# Swapping residues in a minibinder for a Shewanella enzyme

The target is a putative quinol monooxygenase from Shewanella.

Target sequence: MPKILLTGYIQFPQNTSDEDLACIRAELAIHSQLTLNEVGCIRFKVAQNIIDPLRFDVEETFIDKAAFECHQQRVKHSNWCKVSQSASRHYSTSEI

Starting binder: MSLEEMERILEEMIERLMERLHELYDERRGSSGRRAAIPIVVFIILFLLQILNYVKRERRRQQQ

Backbone model:
């Protein structure tokens, strides 16, 4: 079963307030730990971009497609999804 | 108390706190007193998640 690699970034709008950005960072920390605790998660790294504080660079690896899909289902109902609804997502997914 | 029981208890505690946090986000726009609780709940969740991660690693180590 091939592993799934997701890379890319999340871009929040320029009108995102400092208060909303603080909530985004807090929920990202929770989301990251929840993802790392998922059985099929090999790697999960999301980091605020050094130059653009409204951009978050993403790298995720899952043991197989089933684990990746399970993760996506959890995300759909998460607080992370709620606080990050305004962002555009720019991902590339591949098998490795 | 076994590591398995500890893991289960931590998962239940975290789940209930995440439900509470979700409720606090829904109330955020209406009550400043409830908004003050958000950073506290986030901190507790993150702390418990660190403990849970350690317990999961220790269980895997012991089960080899």
């Amino acid at each position: 079963m091939p592993k799934i690699l997701l890379t890319g970034y999340i871009q929040f709008p320029q009108n995102t307030s400092d208060e909303d950005l603080a909530c985004i960072r807090a929920e990202l920390a929770i989301h990251s730990q929840l993802t790392l605790n998922e059985v099929g998660c090999i790697r999960f790294k999301v980091a605020q971009n050094i130059i653009d504080p409204l951009r978050f660079d993403v790298e995720e690896t899952f043991i197989d497609k089933a684990a990746f899909e399970c993760h996506q289902q959890r995300v759909k109902h998460s607080n992370w999804c709620k606080v990050s609804q305004s962002a555009s997502r720019h991902y590339s997914t591949s098998e490795i | 108390m076994s590591l398995e029981e500890m893991e289960r208890i931590l998962e239940e505690m975290i789940e209930r706190l995440m439900e509470r946090l979700h409720e606090l986000y829904d109330e955020r726009r209406g009550s400043s007193g409830r908004r003050a609780a958000i950073p506290i709940v986030v901190f507790i969740i993150l702390f418990l998640l660190q403990i849970l991660n350690y317990v999961k690693r220790e269980r895997r180590r012991q089960q080899q």

All structures and binding changes here are computed predictions, and none has been confirmed by measurement.

## Leu21→Ser / Asn53→Lys / Lys56→Met

On the binder's first helix, Leu21 grazes the target's Glu27, Ile30 and Asn79. On its second, Asn53 and Lys56 brush the target's Asn37. Think of this trio as a predicted downgrade to binding. The variant has no reliable placement on the target, and no single swap can be blamed. The starting design remains the running best.

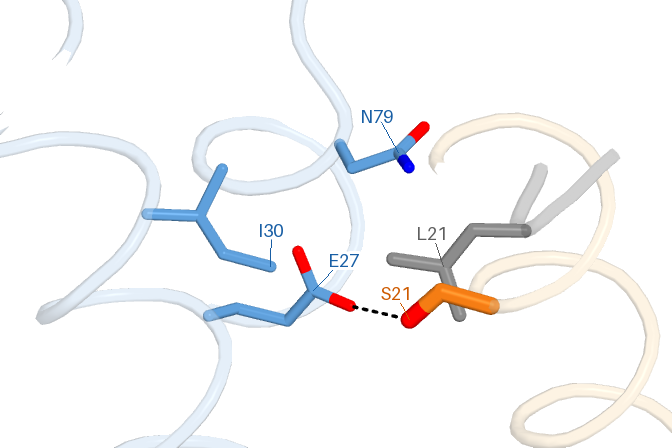
Leu21→Ser, with the old side chain in gray, the new one in orange and the target's Glu27, Ile30 and Asn79 in blue. Each close-up shows one of several predicted models, with close polar atoms joined by dashes; the description keeps to bonds found in a majority of the models.

## Arg29→Lys

Arg29, in the binder's loop, has no lasting contact with the target. Relative to the running best, Arg29→Lys is likely neutral for binding. Lysine finds no partner either, though the binder's Asn53 gains a hydrogen bond to the target's Asn37. Trading positive side chains away from the interface plausibly changes little, and arginine stays.

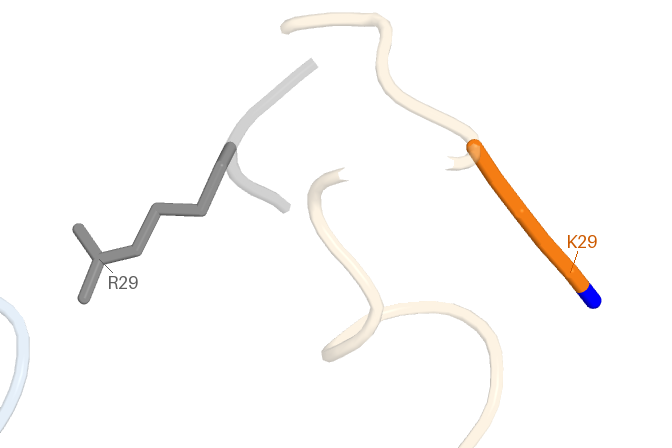
Arg29→Lys, with the old binder laid onto the new pose and no target residue near enough to draw.

## Asp26→Thr

Asp26, on the first helix, forms a salt bridge with the target's Lys82. As far as predicted binding goes, Asp26→Thr is neutral. Threonine makes no consistent contact, and the binder's Val42 slips off the target's Ile30. The bridge seems dispensable, as charge pairs exposed to water often are. The swap is not kept.

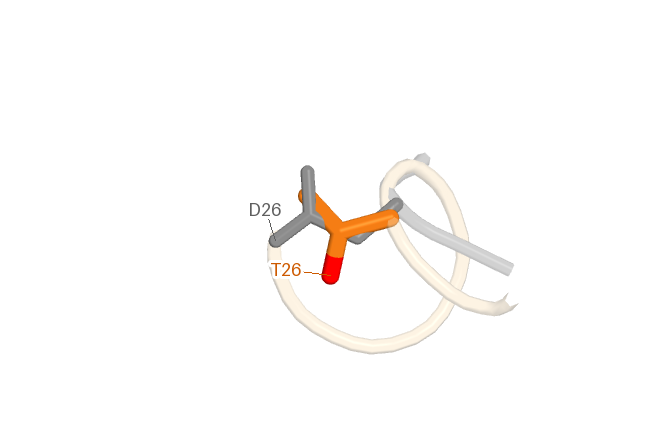
Asp26→Thr, with the old binder overlaid on the new pose and no target residue close enough to show.

## Asp26→Phe

This step replaces the same partner of the target's Lys82 with an aromatic ring. Built from the running best, the variant is predicted to bind neither more strongly nor more weakly. Phenylalanine only skims the target's Lys82 and Val83, while the binder's Met18 picks up the target's Ile30. With such different side chains tolerated, position 26 looks peripheral. Aspartate stays.

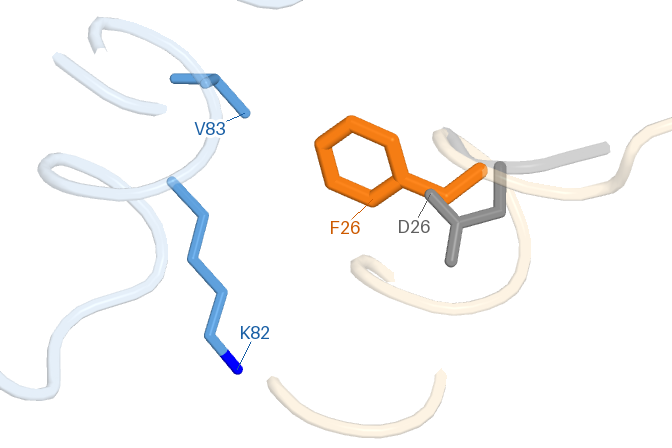
Asp26→Phe beside the target's Lys82 and Val83, with the old binder laid onto the new pose.

## Ile45→Thr

Ile45, on the second helix, rests against the target's Ile30. Think of Ile45→Thr as a large upgrade to predicted binding. Threonine holds the same contact. The binder's Leu49 now reaches Ile30 too, and its Asn53 hydrogen-bonds to the target's Gln33 and Asn37. Threonine is branched like isoleucine but smaller, which may let the helix settle more snugly. This becomes the running best.

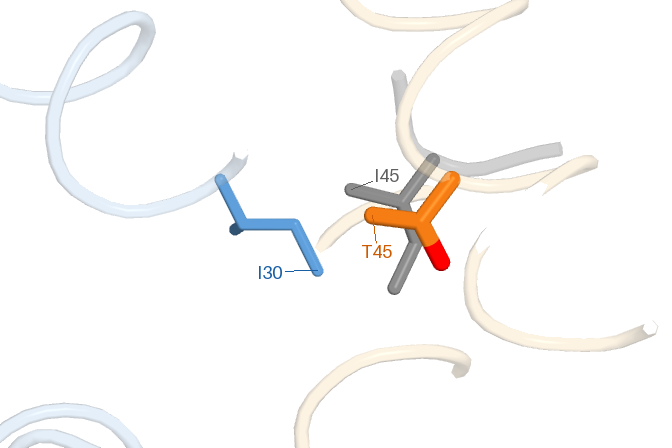
Ile45→Thr next to the target's Ile30.

## Leu52→Gln

Leu52, farther along the second helix, lightly touches the target's Asn37. Leu52→Gln is likely neutral for binding, relative to the running best. Glutamine hydrogen-bonds to Asn37, as does the backbone of the binder's Leu49. However, Leu49 leaves the target's Ile30, and the binder's Asn53 loses its hydrogen bonds. The gains and losses appear to cancel, and leucine stays.

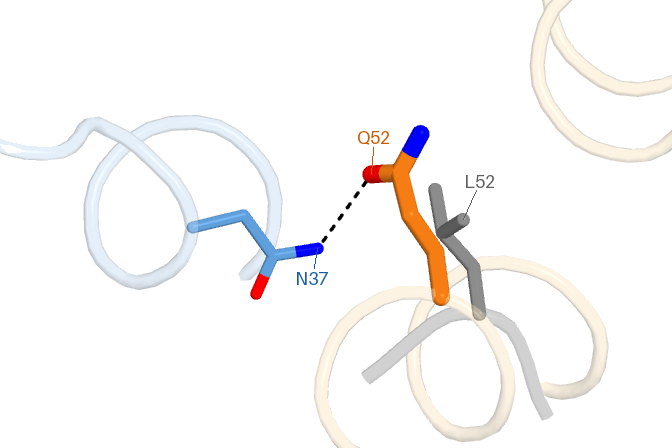
Leu52→Gln next to the target's Asn37.

## Tyr25→Met

Tyr25, on the first helix, lies against the target's Cys23, Glu27, Asn79 and Val83, and hydrogen-bonds to Glu27. As far as binding goes, Tyr25→Met is predicted to be detrimental. Methionine keeps only the packing with Cys23 and Glu27, and the binder's Asn53 loses its bond to the target's Gln33. Extra packing by the binder's Met18 and His22 does not compensate. A flexible chain probably cannot replace a broad ring tipped with a hydroxyl, so tyrosine stays.

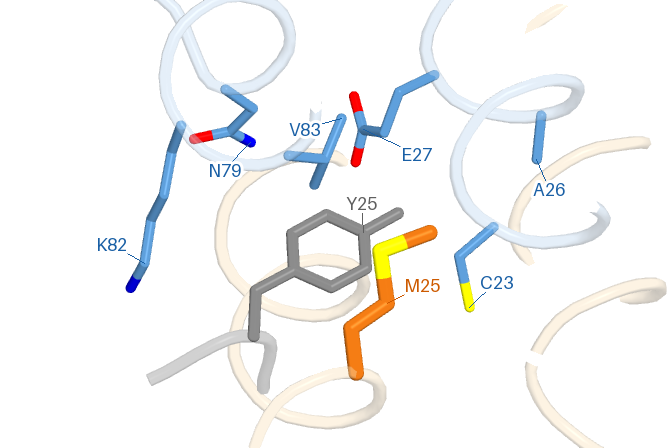
Tyr25→Met among the target's Cys23, Ala26, Glu27, Asn79, Lys82 and Val83.

## His22→Ser

His22, a turn earlier on that helix, hydrogen-bonds to the target's Asn79 and leans on its Lys82. The His22→Ser variant is modelled as a much stronger binder than the running best. Serine hydrogen-bonds to Lys82 through both its side chain and its backbone. Removing the ring may give the lysine's amino group room to reach these oxygens. Ser22 joins Thr45 in the running best.

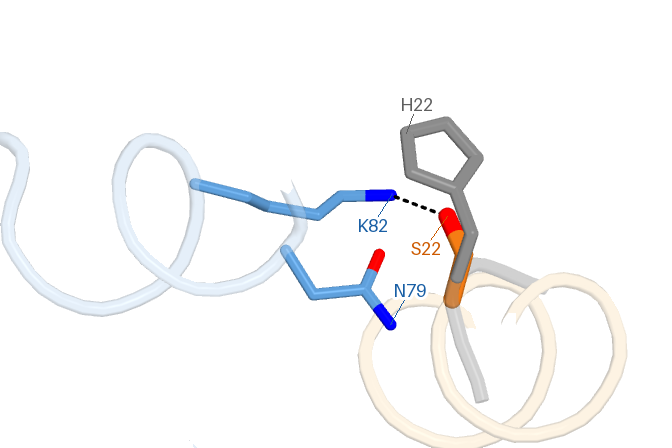
His22→Ser with the target's Asn79 and Lys82.

## Asn53→Trp

The binder's Asn53 hydrogen-bonds to the target's Gln33 and Asn37. Think of Asn53→Trp as a neutral swap for predicted binding. Tryptophan gives up those bonds and lies against Asn37 instead. Either the packing compensates or the bonds were worth little, which would suggest they were not the main gain from Thr45. The running best is unchanged.

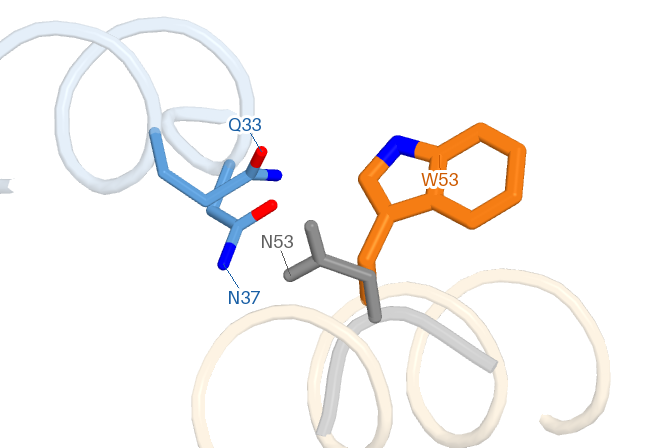
Asn53→Trp with the target's Gln33 and Asn37.

## Leu46→Lys

Leu46, in the middle of the second helix, covers the target's Ala29 and Ile30. Relative to the running best, Leu46→Lys is likely very detrimental to binding. Lysine touches only Ala29, and the binder's Asn53 loses its bond to the target's Gln33. The probable cost is a charge stranded on a nonpolar patch, where it sheds water without finding a partner. Leucine stays.

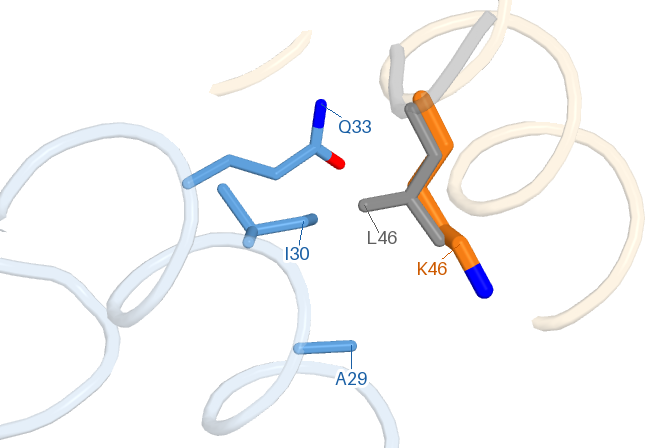
Leu46→Lys facing the target's Ala29, Ile30 and Gln33.

## Met18→Ile / Leu46→Tyr / Asn53→Thr

Met18, on the first helix, makes a backbone hydrogen bond to the target's Asn79. Leu46 sits on the target's Ala29 and Ile30, and Asn53 bonds to its Gln33 and Asn37. As far as predicted binding goes, this combination is neutral and is not carried forward.

Ile18 keeps the backbone bond and meets the target's Leu34, while Thr53 preserves asparagine's bonds. Tyr46 trades Ile30 for Gln33. That hints that lysine's problem was its charge more than the lost Ile30 contact, although the swaps here could be offsetting one another.

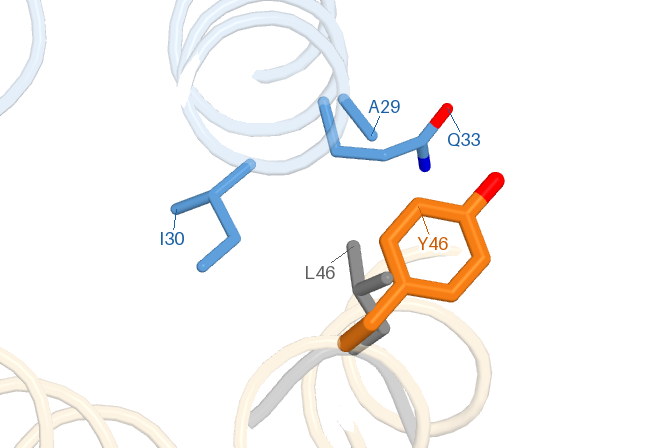
Leu46→Tyr facing the target's Ala29, Ile30 and Gln33.

## Leu21→Val

The binder's Leu21 is in only glancing contact with the target's Glu27, Ile30 and Asn79. Built from the running best, the Leu21→Val variant is the weaker predicted binder. Valine falls short of Ile30, and the binder's Tyr25 shifts from the target's Cys23 toward its Lys82. Leucine may fill space and brace the tyrosine, and it also favors a helix more than valine does. It stays.

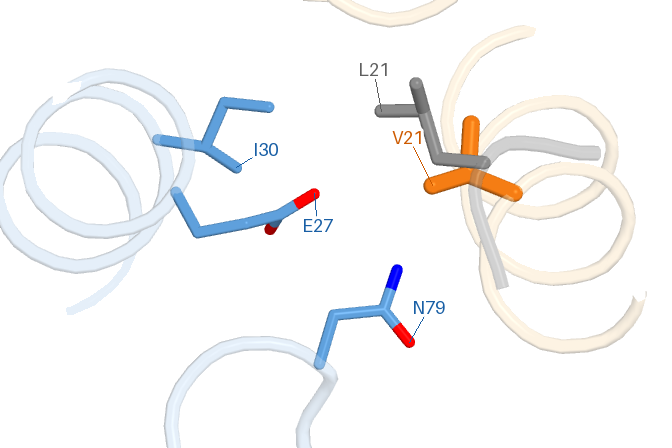
Leu21→Val near the target's Glu27, Ile30 and Asn79.

## Met18→Tyr / Pro39→Ala / Asn53→Gly

Met18 holds the target's Asn79 through its backbone, Pro39 on the second helix has no stable target contact, and Asn53 bonds to the target's Gln33 and Asn37. Think of this set as a predicted upgrade to binding. All three swaps enter the running best.

Tyr18 keeps the backbone bond, hydrogen-bonds to Asn79's own backbone, and packs against the target's Ile30, Leu34 and Asn79. Ala39 stays clear of the target, and Gly53 just brushes Asn37. Elsewhere, the binder's Tyr25 meets the target's Lys82, and its Arg29 meets Glu19 and Asp20. The ring's wider coverage could help, as could removing a proline from a helix, but this step cannot separate them.

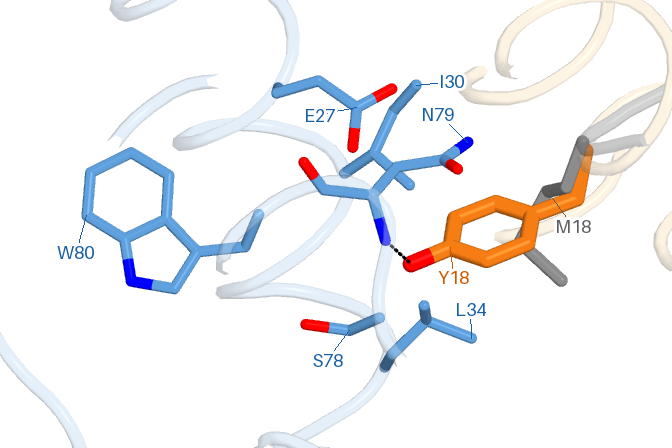
Met18→Tyr among the target's Glu27, Ile30, Leu34, Ser78, Asn79 and Trp80.

## Tyr18→Phe / Leu21→Ala / Tyr25→Phe

On the first helix, Tyr18 and Tyr25 combine broad packing with hydrogen bonds to the target's Asn79 and Glu27, respectively. Leu21 lies between them, skimming the target's Ile30. Relative to the running best, these swaps are likely very detrimental to binding. No dependable bound arrangement emerges, and the set is dropped. Losing the hydroxyls while shrinking Leu21 may undo this face of the helix, though each swap's share is unknown.

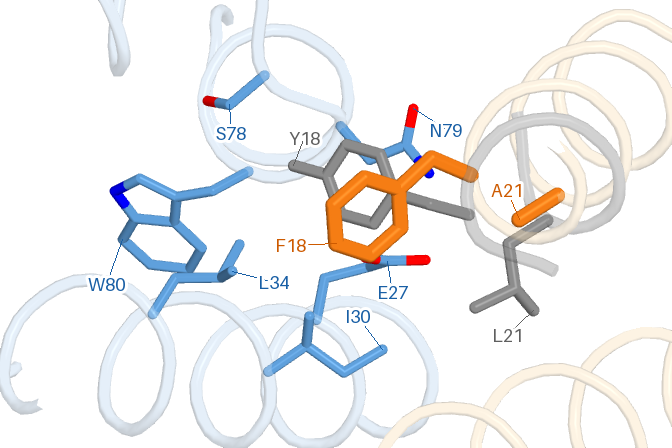
Tyr18→Phe and Leu21→Ala near the target's Glu27, Ile30, Leu34, Ser78, Asn79 and Trp80.

## Arg29→Lys / Leu46→Met / Leu49→Ile

Arg29 now lies against the target's Glu19 and Asp20, forming a salt bridge with the latter. Leu46 covers the target's Ala29 and Ile30, and Leu49 its Ile30, Gln33 and Leu34. As far as binding goes, this trio is predicted to be detrimental, and it is set aside.

Lys29 and Met46 preserve the old contacts, with Met46 adding Gln33. Ile49 loses Ile30, and the binder's Tyr25 lets go of the target's Lys82. Isoleucine's branching close to the backbone may fit poorly here, but that swap is not tested alone.

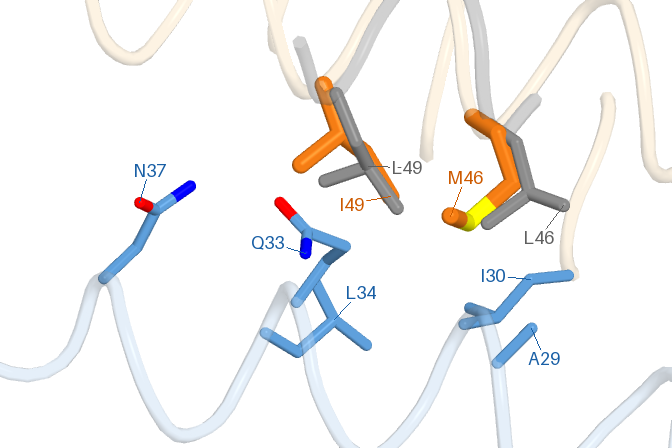
Leu49→Ile and Leu46→Met facing the target's Ala29, Ile30, Gln33, Leu34 and Asn37.

## Tyr18→Glu / Arg20→Ile / Ala36→Arg

Tyr18 packs against the target's Ile30, Leu34 and Asn79 and hydrogen-bonds to Asn79. Arg20 on the first helix and Ala36 on the second have no regular target partners. This variant is predicted to bind neither more strongly nor more weakly than the running best, which stands.

Glu18 retains only the backbone bond, Ile20 and Arg36 stay off the target, and the binder's Arg29 loses the target's Glu19 and Asp20. The contacts do not explain why binding is predicted to hold up, which cautions against crediting Tyr18 alone for the earlier gain.

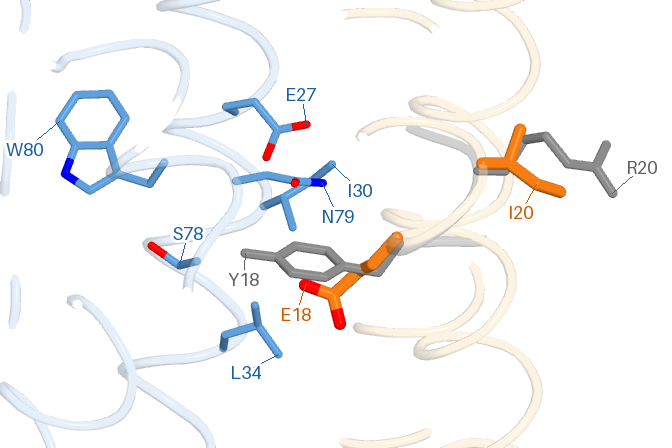
Tyr18→Glu and Arg20→Ile, with the target's Glu27, Ile30, Leu34, Ser78, Asn79 and Trp80.

## The best design

The overall best carries Met18→Tyr / His22→Ser / Pro39→Ala / Ile45→Thr / Asn53→Gly. It is predicted to bind far better than the start, with a confidently modelled interface.

Final binder: MSLEEMERILEEMIERLYERLSELYDERRGSSGRRAAIAIVVFITLFLLQILGYVKRERRRQQQ

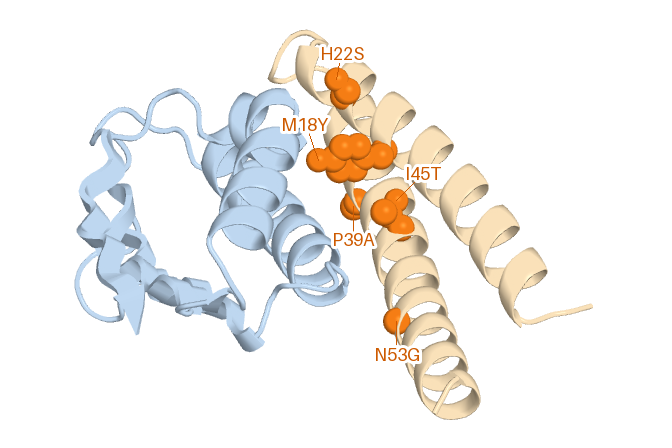
The final complex, with the target in pale blue, the binder in pale orange and side chains that differ from the start as orange spheres.

## What this target wants

The predictions favor nonpolar cover over the target's Ala26, Ala29, Ile30 and Leu34, supplied by the binder's Val42, Leu46 and Leu49, with a compact threonine at 45. On the first helix, they favor a small hydrogen-bonding serine at 22 facing the target's Lys82, leucine at 21, and tyrosine at 25 to span the target's Cys23, Glu27 and Val83. Position 18 keeps its backbone bond to the target's Asn79 with several different side chains.

The edges look more forgiving. Binder positions 26 and 53 accept varied residues, and added hydrogen bonds to the target's Asn37 bring no clear benefit. The binder's Arg29 and Arg34 pair with the target's Asp20 and Glu19, though the Arg29 bridge appears dispensable.

Above all, the predictions argue against putting lysine at binder position 46, shrinking Leu21 or giving up the ring of Tyr25.